# Editing a minibinder against a bacterial monooxygenase

Our target was a bacterial antibiotic biosynthesis monooxygenase. Its site combined helices, strands and a loop, with both hydrophobic and charged side chains.

The target sequence: MTGKLNAQTGKRGELVEILLRASRVVAQLHGCRAYIVNEDAVDETCVWIFEIWDDKESHDASLKDERVKSLIAEAMPLISGAPGGAELRVVGGHGIN

The starting binder, 63 residues long: SPPSKETIIEMIDQIPEVKEMMRRAARRGDRRGLRRAERRMRRVLRLLREKGIAKLYDVLKII

A model of the two together, with the target as the first chain:
């Protein structure tokens, strides 16, 4: 799965910090294989998240975690506009055990 | 005015619950149960719009 978020002007650093904390929380949860936070090299408001989960159910279950919900609530005011992304099926690659 | 953190958290709780209802109805071939879950999701999405946090649904898909 990949997603794209745009931050409010000047808020990308704060949004990234929240997402990095989220990455550490979901690393402890069942079914999260990867959670990689990336800053877009051209668009200074844009952040990309590359995620690998065992299944949709594991990702949905993570949304019940109190720490995850709190971090999402912190992030919401920093996000501008509509998120983008794609649901993807992992076929293979290096760094994805 | 922007919604509180508590309001956002309450809305986050509702979405996985409705998705679980939909999954259970689908597994059982329960068309009426699926219709009920769909109606509930529509009410949740309408509530998100009324609270000014409609984007939350799409954020939850990717975060």

The binder's first helix lay along target residues from E57 to M76, while its third helix and tail reached L19, I72, I79 and P83. Every structure and binding effect here was computed by a prediction model rather than measured in a laboratory.

## 1. K19M/L56P/I63E

In the starting binder, K19 paired with target D60 and L56 touched target M76. The terminal I63 rested against target L19 and I72, its backbone hydrogen-bonded to Y35. Here the edits sharply lowered predicted binding, leaving no reliable pose. Proline may have disrupted the third helix, and glutamate probably suited its hydrophobic surroundings poorly.

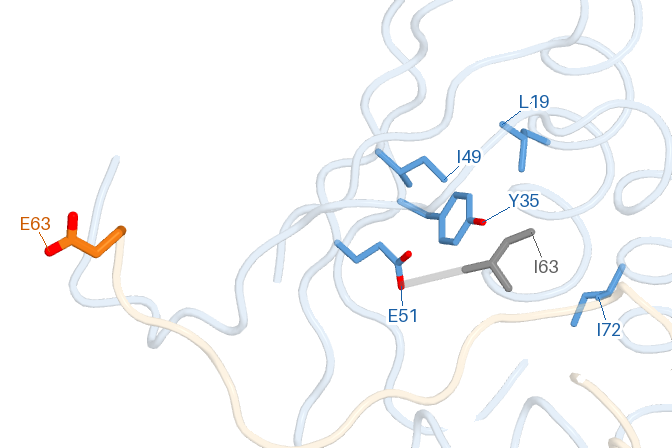
I63E overlaid on the earlier pose, with the old side chain gray, the new one orange, and target residues including L19, Y35 and I72 blue. Only one of the repeated predictions is pictured each time, with dashes for its possible hydrogen bonds; the text follows the consensus of the predictions, so the two can differ.

## 2. I9Y/R23K/I63F

On the first helix, I9 touched target K69 and A73, and R23 met target E57 and D60; both changed along with the terminal isoleucine. We examined predicted binding, and the result was a large loss against the start. No convincing complex emerged, perhaps because the aromatic rings were too bulky.

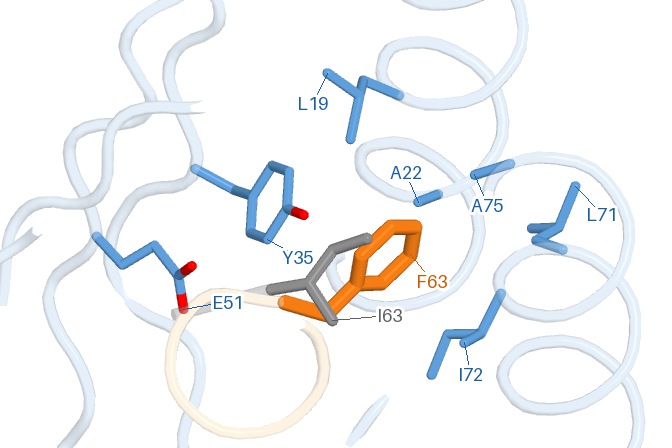
I63F with target L19, Y35 and I72.

## 3. K55L/D58Y/I62E

On the third helix, K55 hydrogen-bonded to the target backbone at M76 and I79, D58 touched target P83, and I62 met target G3, L5 and P83. If you made these edits, predicted binding went far down. The pose was uncertain, though lost hydrogen bonds and a charge beside hydrophobic residues were plausible causes.

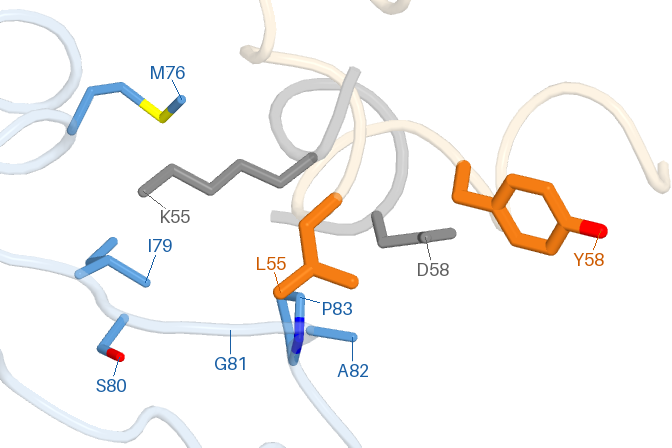
K55L and D58Y overlaid on the earlier pose, with target M76, I79 and P83.

## 4. E20D/I53L/I62A

Neither E20, on the first helix, nor I53, in a loop, had a steady partner, while I62 lay against the target's strand and P83. Here the edits raised predicted binding, and all were carried forward.

D20 formed a salt bridge with target K64, L53 grazed target M76, and A62 sat lightly against the strands. Binder K55 lost its hydrogen bond to target M76. The new charge pair or reduced crowding may have helped, but neither was isolated.

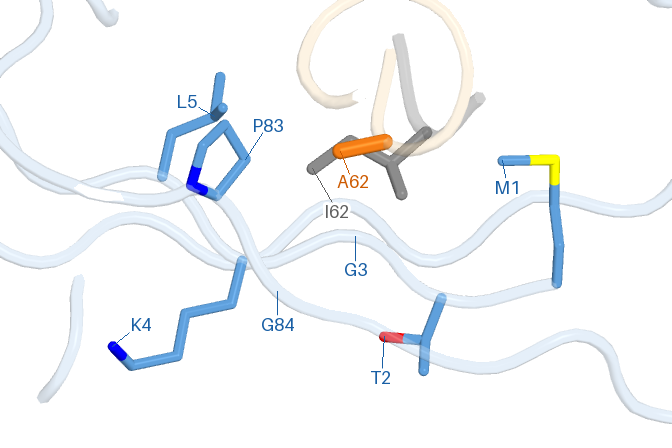
I62A with target G3, L5 and P83.

## 5. D13E/K19R/K55A

Binder D13 and K19 paired with target K69 and D60, and K55 still held the backbone of target I79. Predicted binding for this variant showed a loss relative to the best design so far.

Both salt bridges survived, but E13 approached the like-charged target E66, and A55 only brushed target G81 and P83. Repulsion or the missing hydrogen bond could have been responsible.

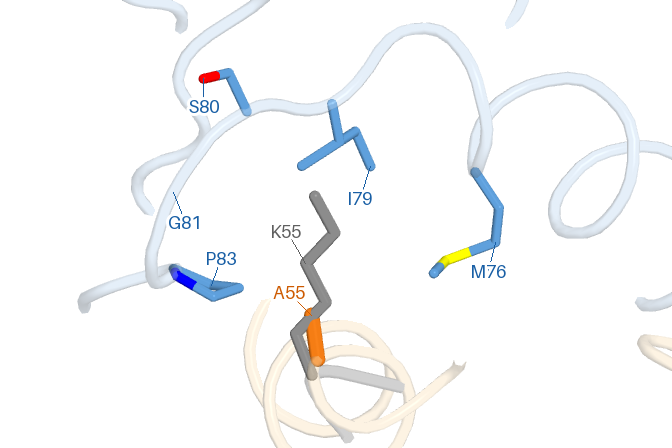
K55A with target I79, G81 and P83.

## 6. R23P/L56S/L60M

R23 paired with target D60, L56 covered target M76, and L60 touched target L63 and I72. If you made these edits, modelled binding fell steeply, with no dependable placement. Proline probably strained the first helix, and serine offered little hydrophobic surface.

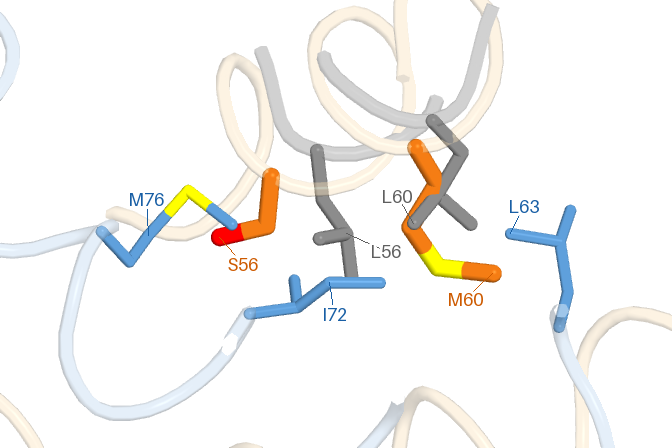
L60M and L56S with target L63, I72 and M76.

## 7. K5R/K19Y/A26E

Along the first helix, K5 touched target A73, K19 paired with target D60, and A26 had no steady partner. Here the edits raised predicted binding and joined the best design so far.

R5 added a salt bridge to target E74, Y19 lay against target D60, and E26 still made no lasting contact. The larger side chains may have covered the surface better, though the credit could not be divided.

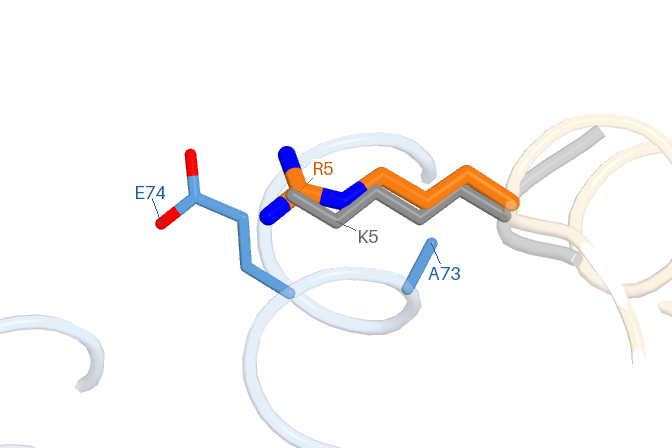
K5R with target A73 and E74.

## 8. I63V

The terminal I63 now nestled against target L5, L19 and I72. We examined predicted binding with valine, and the result was a large loss, without a trustworthy pose. Valine is just one carbon smaller, suggesting that this pocket needed isoleucine's full reach.

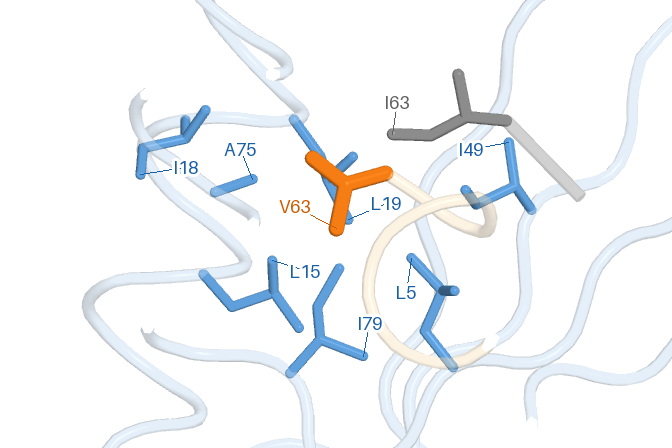
I63V overlaid on the earlier pose, with target L5, L19 and I49.

## 9. L53F/A62L/I63R

L53 grazed target M76, A62 skimmed the strands, and I63 occupied its pocket. If you made these edits, expected binding went far down, and the binder had no clear placement. Arginine's charge in a hydrophobic pocket was a likely problem, possibly compounded by added bulk.

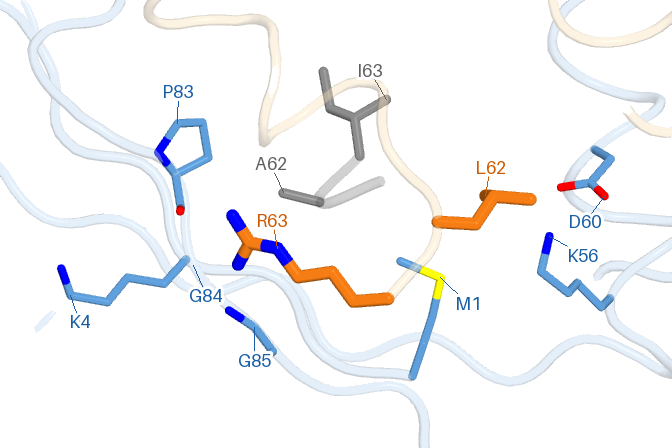
I63R and A62L overlaid on the earlier pose, with target K4, D60 and P83.

## 10. K55T/D58S/K61R

On the third helix, K55 held target M76 and I79, D58 touched target P83, and K61 brushed target M1. Here the edits lowered predicted binding.

S58 kept its contact, but T55 lacked the backbone hydrogen bond, and R61 approached the positive target K56. Those costs apparently outweighed new packing between binder R23 and target D60.

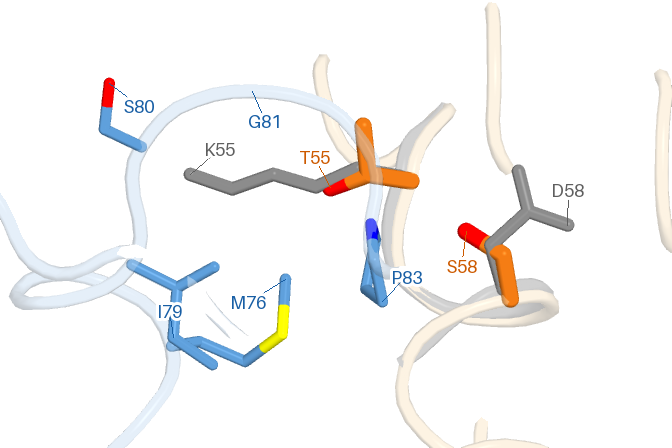
K55T and D58S with target M76, I79 and P83.

## 11. L56W

L56 rested on target M76. With tryptophan there, predicted binding showed a large loss relative to the best design so far. No reliable complex emerged; the rigid ring was probably too large for the space.

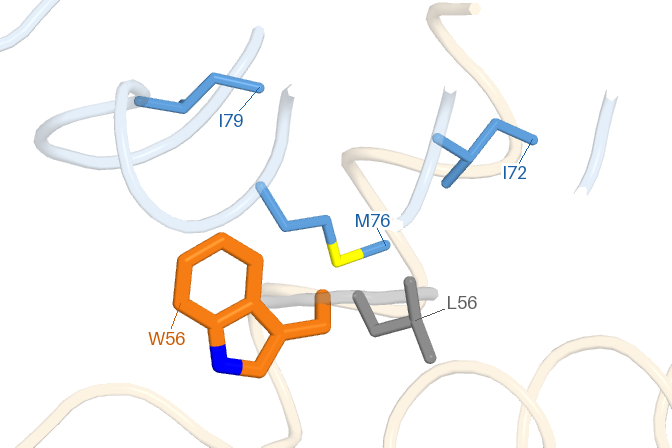
L56W with target I72, M76 and I79.

## 12. D58I

D58 lay against P83 in the target's loop. If you put isoleucine there, predicted binding dropped sharply and the pose became uncertain. The contacts did not explain this, since a hydrophobic side chain can ordinarily sit well against proline.

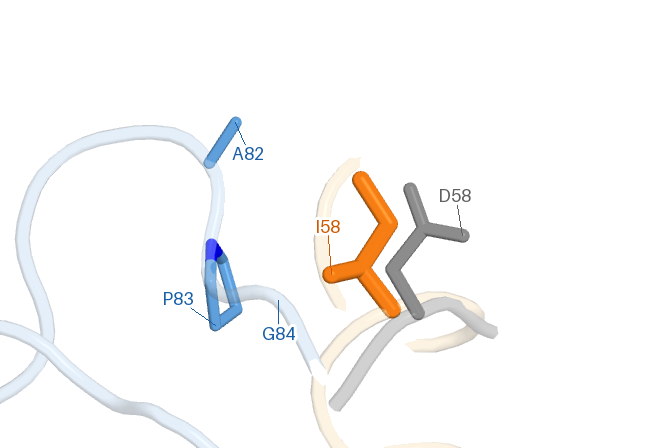
D58I with target A82, P83 and G84.

## 13. D13H

D13 formed a salt bridge with target K69. Here histidine greatly lowered computed binding, leaving no settled pose. Being mostly neutral, it probably could not replace aspartate's attraction to lysine.

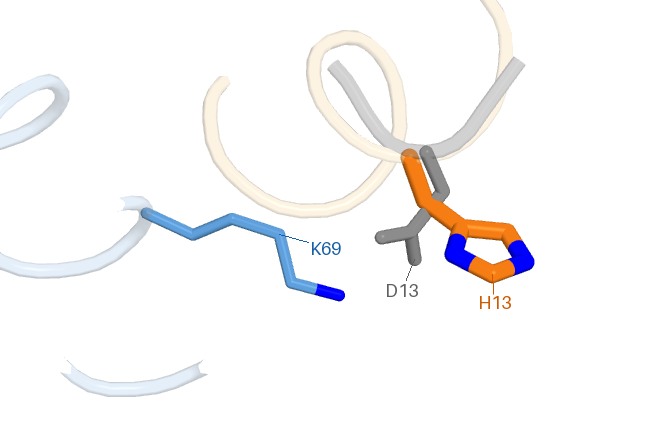
D13H with target K69.

## 14. I9W/D13Y/A62M

Binder I9 and D13 both touched target K69, while A62 faced the strands. We examined predicted binding, and the result was a heavy loss, with no credible complex. Removing the negative charge may have sufficed, although every edit also added bulk.

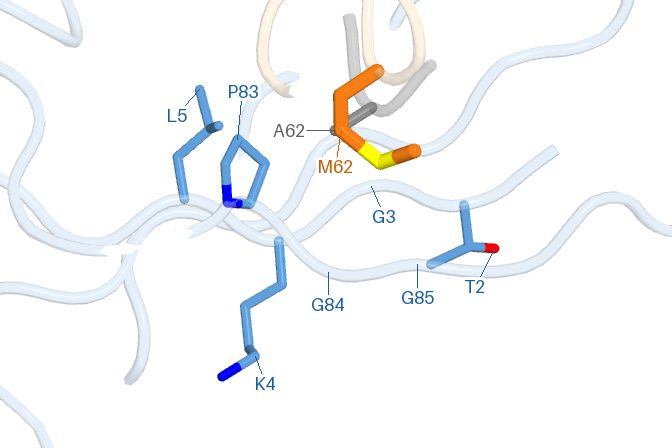
A62M with target G3, L5 and P83.

## 15. K55R

K55 lay along target M76 and I79, hydrogen-bonding to the latter's backbone. If you substituted arginine, predicted binding stayed about level, and the edit was not kept.

R55 preserved the hydrogen bond without the packing, suggesting that the bond mattered more. Elsewhere, binder R5 lost its salt bridge to target E74.

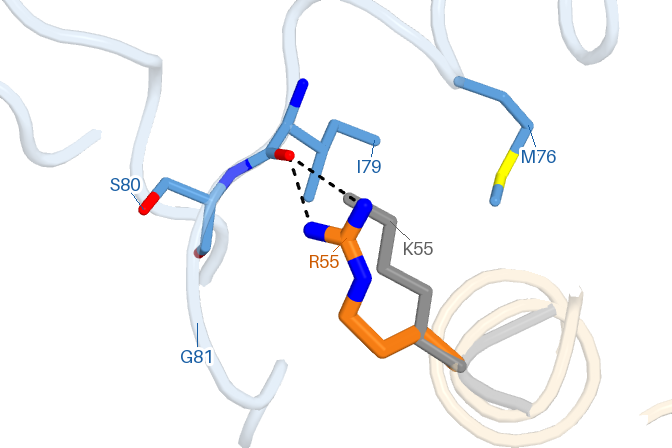
K55R with target M76, I79 and S80.

## 16. R5W

R5 touched target A73 and paired with E74. Here tryptophan sharply lowered predicted binding, and the pose was unresolved. The previous design had lost that salt bridge without evident cost, so the ring's bulk or hydrophobicity seemed a likelier cause.

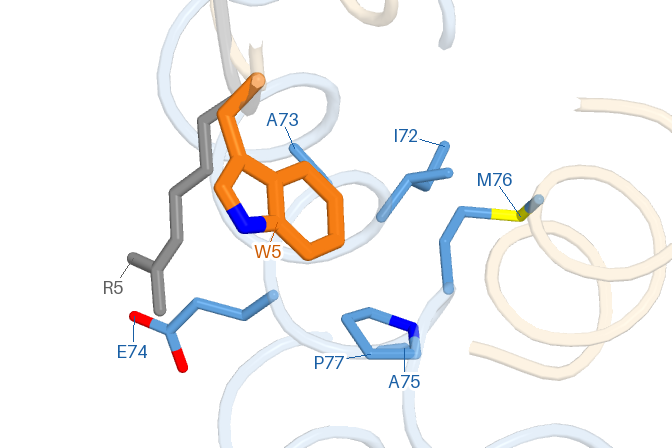
R5W overlaid on the earlier pose, with target A73, E74 and P77.

## 17. P16N

P16, within the first helix, touched target L63 and K64. We examined predicted binding, and the result was a gain over the best design so far, so the edit stayed.

N16 kept those contacts and added a hydrogen bond to the backbone of target L63, although binder R5 lost its bridge to target E74. The new bond probably helped, and removing proline may have relaxed the helix.

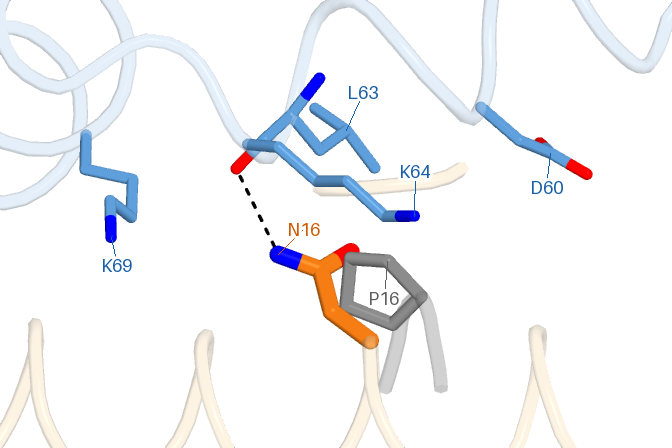
P16N with target D60, L63 and K64.

## 18. D20E/K55P/A62I

D20 paired with target K64, K55 held the backbone of target I79, and A62 skimmed the strands. If you made these edits, predicted binding went down.

I62 recovered its original contacts, but E20 lost the salt bridge and P55 the hydrogen bond. Binder N16, Y19 and R23 also lost some packing. The missing polar links plausibly loosened the interface.

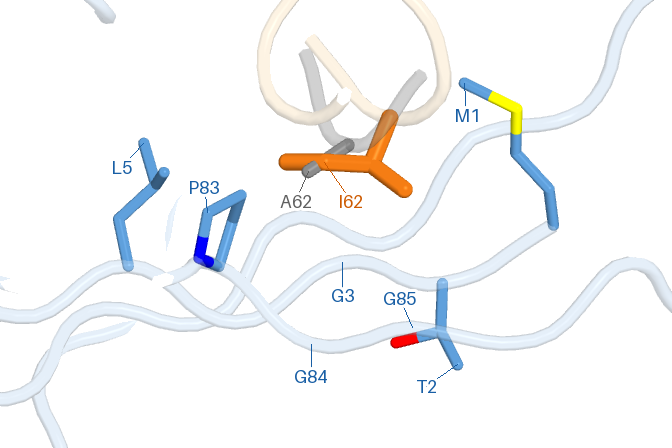
A62I with target G3, L5 and P83.

## 19. N16F/D58G/V59M

N16 hydrogen-bonded to target L63, D58 touched target P83, and V59 sat among target M76, I79 and P83. Here the edits greatly lowered predicted binding.

F16 and M59 reached more of the target, but the hydrogen bond vanished, G58 only grazed target P83, and binder I9, Y19 and R23 lost packing. Larger side chains may have displaced the first helix, while glycine may have destabilized the third.

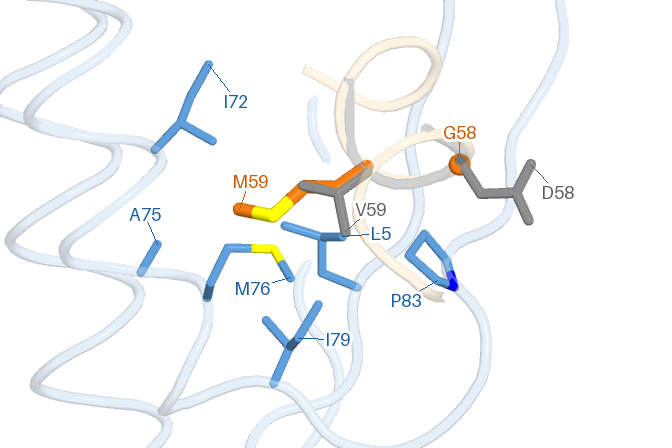
V59M and D58G with target L5, I72, M76 and P83.

## The final design and what the predictions favored

The overall best was design 17, carrying K5R/P16N/K19Y/E20D/A26E/I53L/I62A. Its predicted binding was far better than the start's, and its interface was confidently modelled.

Its sequence: SPPSRETIIEMIDQINEVYDMMRRAERRGDRRGLRRAERRMRRVLRLLREKGLAKLYDVLKAI

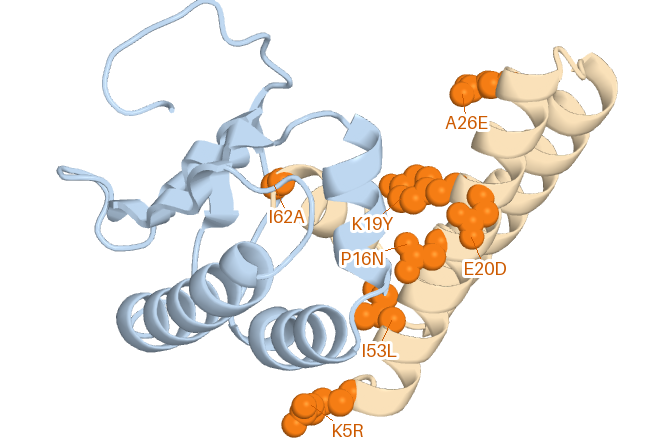
The final complex, with the target pale blue, the binder pale orange, and side chains that differ from the start as orange spheres.

So what did this target want? The predictions favored a closely fitted aliphatic core: binder I8, I9, I12, L56, V59 and L60 around target I72 and M76, with I63 reaching target L19. Around that core, they favored an acid at binder position 13 for target K69, asparagine at 16 and lysine or arginine at 55 for the target backbone, and aspartate retained at 58. Binder R23 kept its pairing with target D60. Binder R5, Y19, D20 and A62 appeared in improved designs, but only alongside other edits.

The predictions argued against shortening the binder's I63, removing the charge at 13, and placing tryptophan at 5 or 56 or isoleucine at 58. Less certainly, because those edits came in groups, they also disfavored a charged side chain at 62 or 63 and new prolines in the helices.